# Fitting a minibinder to an AIM24 family protein

How do you grip a surface where small hydrophobic side chains lie between charged residues and exposed backbone? Covering the greasy parts also strips water from their polar neighbours, which then need new partners. That was the problem at this site on an AIM24 family protein from Actinomycetes.

Here is the target sequence: MDLNLRGQSVTRVCFDATLTFLTSEDYEVRVETDASIQVPGGDLVLFGPESPGAAAVQLVSLVHDAVASAEVGSAGDLLISFESGAELAVAPNSDYEAWGLVGPSGSRVVCMPGGEIARWSEQ

And here is the 75-residue starting binder: SILERRTVSSMDEALAQQDEIIAEKGYELLEEDRDDDYVNVAEYRKGNNDYAIVFYKDEDSPQGDYILVVMQLDQ

Nothing was measured at the bench: every structure and outcome was a computed prediction. The binder laid its sheet against a target helix and the neighbouring strands and loops. Throughout, mutated residues are the binder's, and the partners they touch are the target's. Each variant was built from, and compared with, the best design so far.

## E31F/A52R

Glu31, on strand 2, formed a salt bridge with the target's Arg12, while Ala52, on strand 4, rested against Val60. With E31F/A52R, the complex was predicted to form far less readily. No reliable pose emerged. Losing an ion pair and putting a long, charged side chain beside a valine could both have hurt.

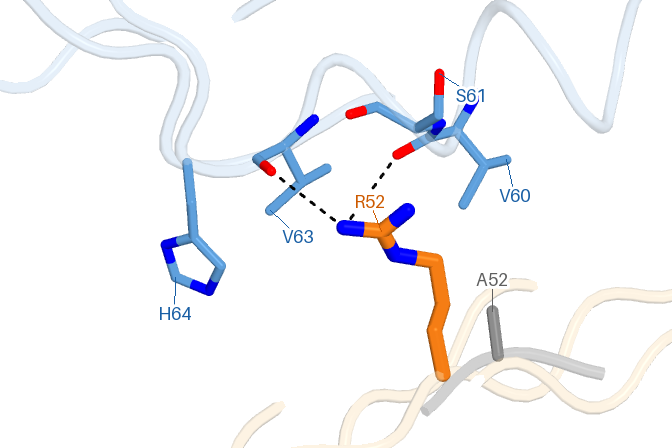
A52R beside target Val60, Ser61, Val63 and His64, with the old side chain gray, the new one orange and the target blue. Only one of the repeated predictions is pictured each time, with dashes for its possible hydrogen bonds; the text goes by what most predictions agree on, which may be fewer bonds.

## D33M/M71L/L73W

Asp33, on strand 2, paired with Arg12 and hydrogen-bonded to the backbone of Phe15. Met71, on strand 5, covered Val57, Val60 and Ser61, and loop residue Leu73 touched Val63. I'd call D33M/M71L/L73W a predicted loser for binding. Its placement was uncertain, though methionine could not have replaced the aspartate's polar bonds.

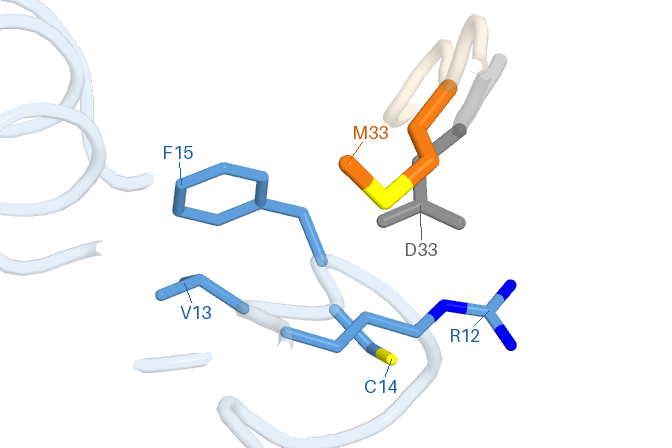
D33M beside target residues Arg12 through Phe15.

## Y56L/M71L

Tyr56, on strand 4, lay over the target's Gly53 and Ala54, with Met71 farther along the same target helix. With Y56L/M71L, the binder's predicted hold loosened greatly. There was no trustworthy pose, but branched leucine may have been a poor substitute for a flat ring, a flexible methionine, or both.

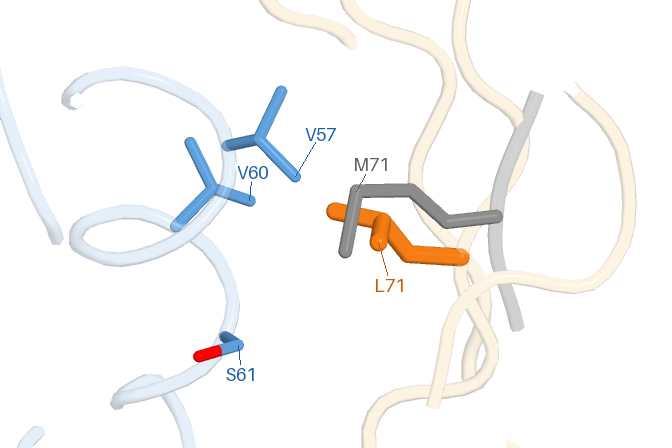
M71L beside target Val57, Val60 and Ser61.

## Y56V/E59A

Y56V/E59A replaced that same ring over Gly53 and Ala54, along with a loop glutamate that had no regular partner. The complex was expected to form much less readily, and its geometry was unresolved. I suspect the tyrosine, since only it had steadily touched the target.

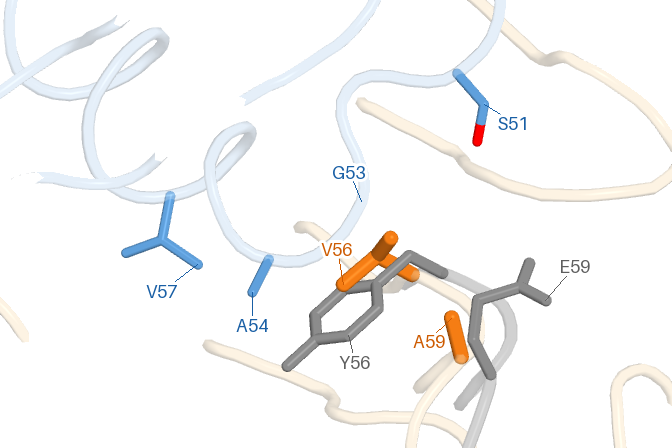
Y56V/E59A with target Ser51, Gly53, Ala54 and Val57.

## V39W/V69I

Val39, on strand 3, touched Pro52, and Val69, on strand 5, touched Val57. I'd call V39W/V69I about neutral for predicted binding, and it was not kept. Both contacts survived, and Trp39 also reached Phe15. But the binder's Asp33 lost its Arg12 salt bridge and Cys14 contact, and its Tyr38 left Ser51, perhaps cancelling the gain.

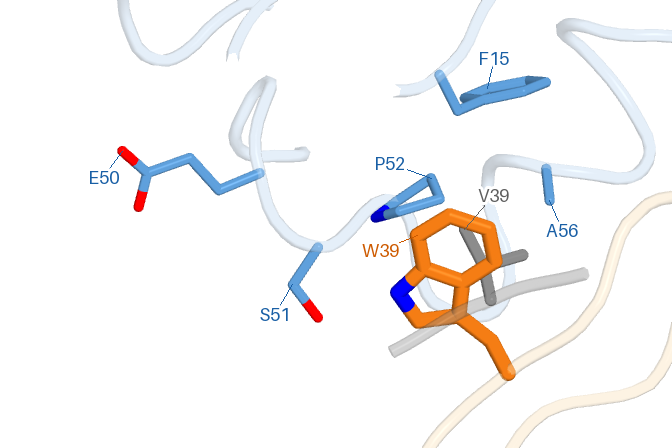
V39W near target Phe15, Pro52 and Ala56.

## D74K

Asp74, in a loop near the binder's end, only brushed Val63 and His64. With D74K, the modelled hold tightened greatly, and this became the best design so far. Lys74 formed a salt bridge with Asp65, lay against it and His64, and hydrogen-bonded to Ser61's backbone. Reversing the charge beside an acid, with added reach, probably explained the gain. Meanwhile, the binder's Val54 shifted from Ala56 and Val57 to Val60, which its Ala52 no longer covered.

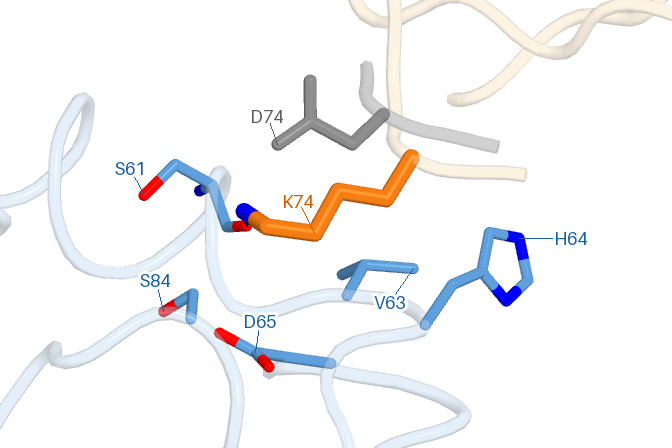
D74K near target Ser61, His64 and Asp65.

## D36Y/E43T/L73S

Loop residue Asp36 had no lasting partner, Glu43 on strand 3 grazed Thr11 and Val63, and Leu73 leaned on Val63. After D36Y/E43T/L73S, the complex was predicted to form far less readily. Without a dependable pose, I can only suggest that serine gave up useful hydrophobic cover.

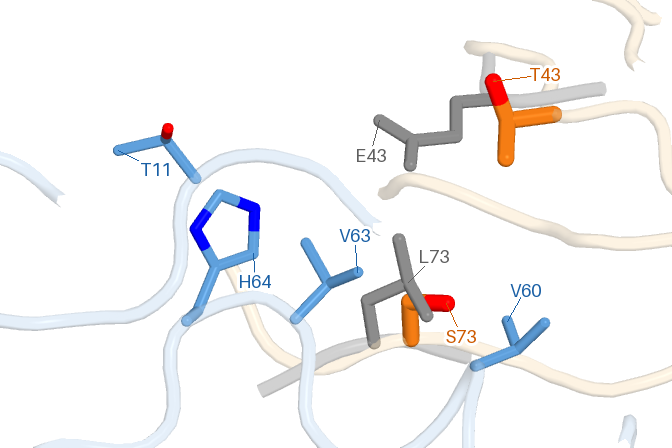
L73S and E43T with target Thr11, Val60, Val63 and His64.

## E32Q/A52L/Y56F

Glu32, on strand 2, skimmed Arg12, Ala52 now only skimmed Val60, and Tyr56 still covered Gly53 and Ala54. I'd call E32Q/A52L/Y56F a heavy loser for computed binding. The binder could not be placed reliably. Phenylalanine kept the ring, so the missing hydroxyl or crowding by leucine might have mattered, but neither was tested alone.

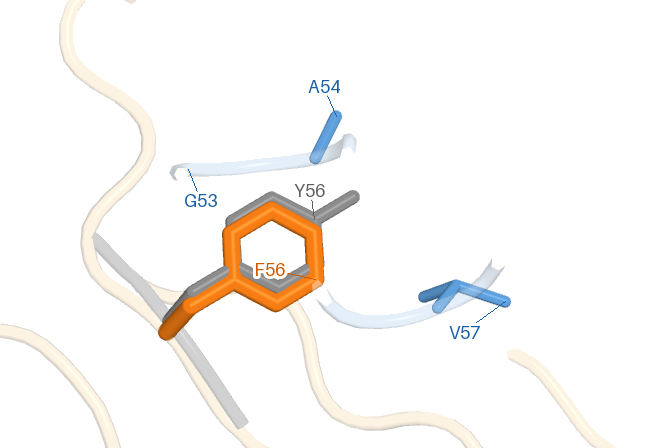
Y56F, laid onto the earlier design's pose, near target Gly53, Ala54 and Val57.

## D35N/Y56Q

Asp35, on strand 2, sat near the like-charged Asp16, while Tyr56 lay on Gly53 and Ala54. With D35N/Y56Q, the predicted hold loosened sharply, leaving no credible pose. Any relief of repulsion was apparently outweighed, plausibly by trading the ring for a flexible amide.

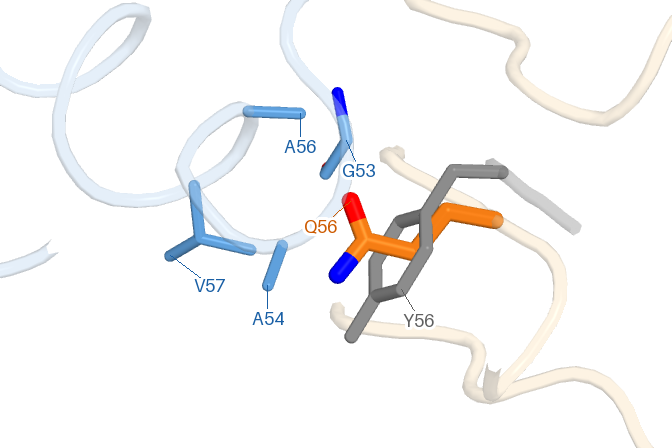
Y56Q near target Gly53, Ala54, Ala56 and Val57.

## D33Q/D36I

By now, Asp33 only grazed the target strand from Arg12 to Phe15, and Asp36 remained unengaged. With D33Q/D36I, the complex was predicted to form more readily, and both mutations were carried forward. Gln33 hydrogen-bonded to the backbone of Val13 and Phe15, while Ile36 found no partner. The likelier contributor was glutamine, whose longer side chain can both donate and accept hydrogen bonds.

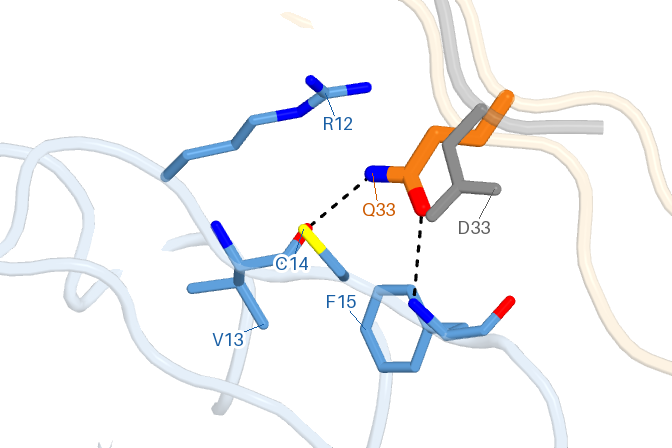
D33Q beside target Arg12, Val13, Cys14 and Phe15.

## I2W/V54Y/Y56I

Ile2, on strand 1, touched Val57; on strand 4, Val54 met Val60 and Tyr56 met Gly53 and Ala54. I'd call I2W/V54Y/Y56I a big loser for predicted binding. No clear arrangement emerged. The larger residues may have crowded the target helix, and once again the tyrosine was gone.

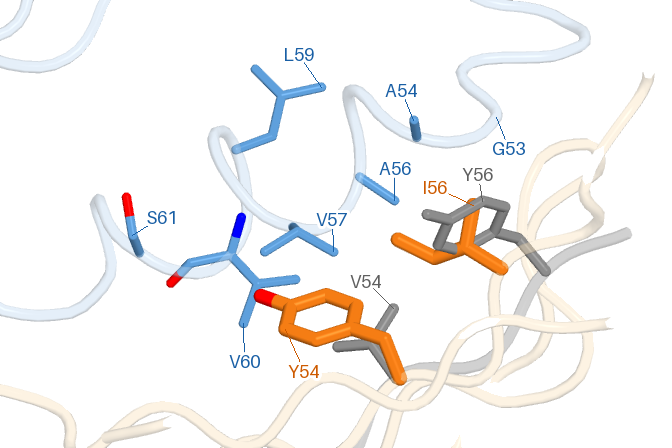
Y56I and V54Y, laid onto the earlier design's pose, near target Gly53, Ala54, Val57 and Val60.

## V39G/E43F

On strand 3, Val39 now contacted Phe15, Pro52 and Ala56, whereas Glu43 hardly reached Val63. With V39G/E43F, the computed hold tightened, giving a new best design so far. Gly39 lost those contacts, but Phe43 settled against Val60, and the binder's Tyr38 gained Pro52. Replacing a charge with a ring beside the target's valines probably more than paid for the loss.

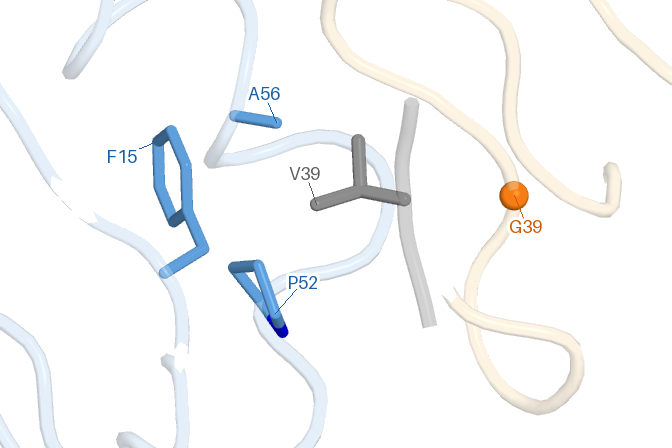
V39G beside target Phe15, Pro52 and Ala56.

## F43W/D50Y/K74L

Phe43 rested on Val60, Asp50 on strand 4 hydrogen-bonded to His64, and Lys74 engaged Ser61, His64 and Asp65. After F43W/D50Y/K74L, the complex was expected to form less readily. Trp43 spread across Val13, Val60 and Val63, while the binder's Met71 lost Val60. Tyr50 merely lay against His64. Leu74 still touched His64 and Asp65 and made a backbone hydrogen bond to His64, but dropped the Ser61 bond. Broader packing apparently did not make up for the losses.

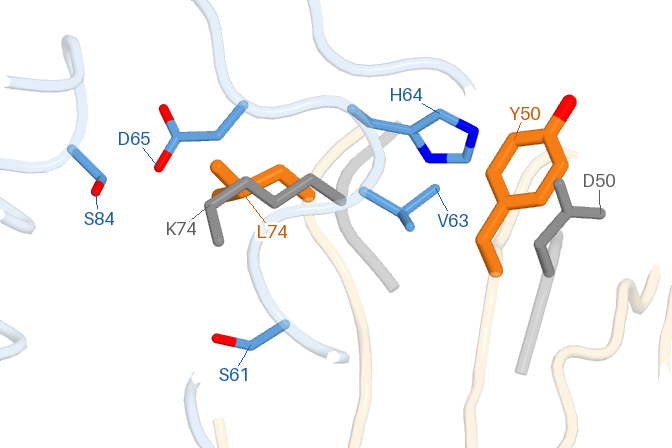
K74L and D50Y near target Ser61, His64 and Asp65.

## D35M/I36G/G39L

Asp35, Ile36 and Gly39, around the turn between strands 2 and 3, had no consistent target contacts. I'd call D35M/I36G/G39L a predicted winner for binding, and all three were kept. Met35 lay against Phe15, Glu50 and Pro52, and Leu39 against Phe15, Pro52 and Ala56, while Gly36 stayed free. The binder's Tyr38 traded Pro52 for a hydrogen bond to Glu50's backbone. Filling this hydrophobic patch seemed the likely benefit.

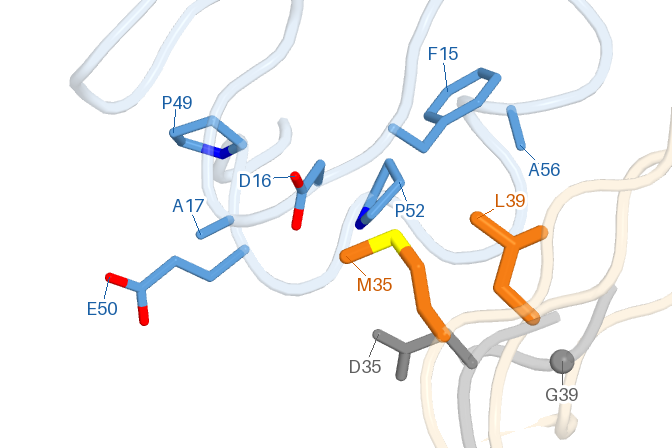
D35M and G39L near target Phe15, Glu50, Pro52 and Ala56.

## D50A

Asp50 still hydrogen-bonded to His64. With D50A, the modelled hold was essentially unchanged, and the aspartate stayed. Alanine scarcely reached the histidine, suggesting that this bond added little, perhaps because water could replace it.

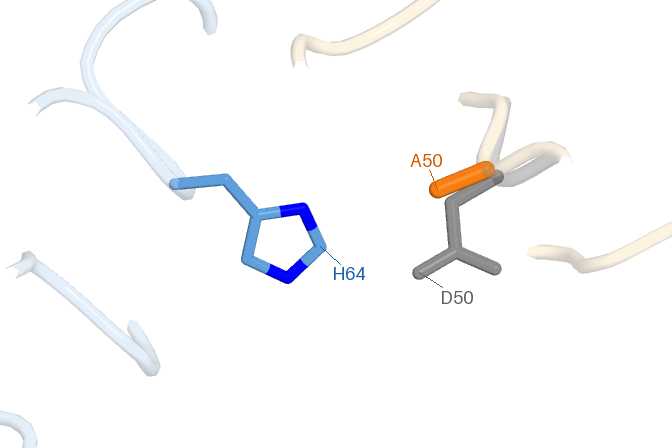
D50A beside target His64.

## E31Q/V54S

Glu31 held its salt bridge with Arg12, and Val54 sat against Val60. With E31Q/V54S, the complex was predicted to form far less readily. Gln31 still touched and hydrogen-bonded to Arg12, but without the charge, and Ser54 made only glancing contact with Val60. Either loss could have been costly.

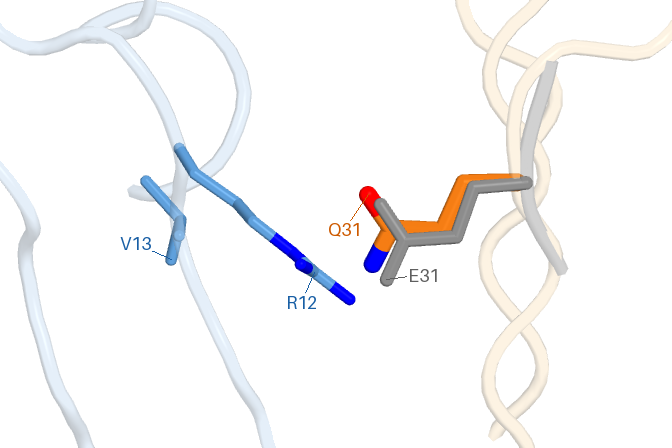
E31Q beside target Arg12 and Val13.

## A16D/N49D

Neither Ala16, on helix 1, nor Asn49, on strand 4, regularly met the target. I'd call A16D/N49D neutral for predicted binding, and it was not kept. The aspartates found no partners either, which probably explained the indifference.

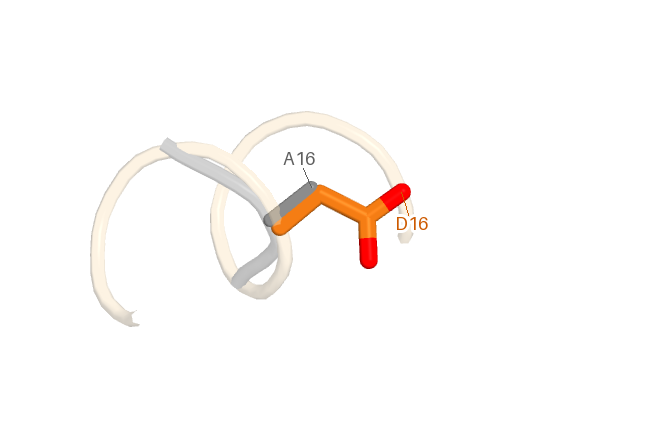
A16D, with no target residue close enough to draw.

## D33Q/D35M/D36G/V39L/E43F/D74K

The best design overall carried these six mutations. It had a confidently modelled interface and was predicted to bind far better than the start.

Here is its sequence: SILERRTVSSMDEALAQQDEIIAEKGYELLEEQRMGDYLNVAFYRKGNNDYAIVFYKDEDSPQGDYILVVMQLKQ

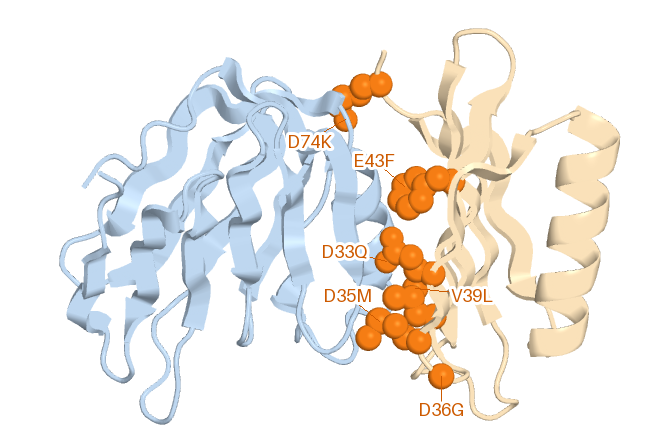
The final complex, with the target pale blue, the binder pale orange and side chains that differ from the start as orange spheres.

So what does this target want? The predictions favored broad hydrophobic cover: the binder's Met35, Leu39 and Val41 around the target's Phe15, and its Phe43, Val54, Val69, Met71 and Leu73 along the target's Val57, Val60 and Val63. They also favored keeping Tyr56 over Gly53 and Ala54. Every variant replacing it fared far worse, though none changed it alone.

Around that core, they favored matched polar groups on the binder: an acid at 31 for Arg12, glutamine at 33 for the backbone of Val13 and Phe15, and lysine at 74 for Ser61's backbone and nearby Asp65. Only that lysine's benefit was isolated. The predictions argued against an acid at 74 and, more tentatively, against large residues at 52 or small polar ones at 54 and 73. Extra bulk was no guarantee, since contacts gained in one place sometimes came with losses in another.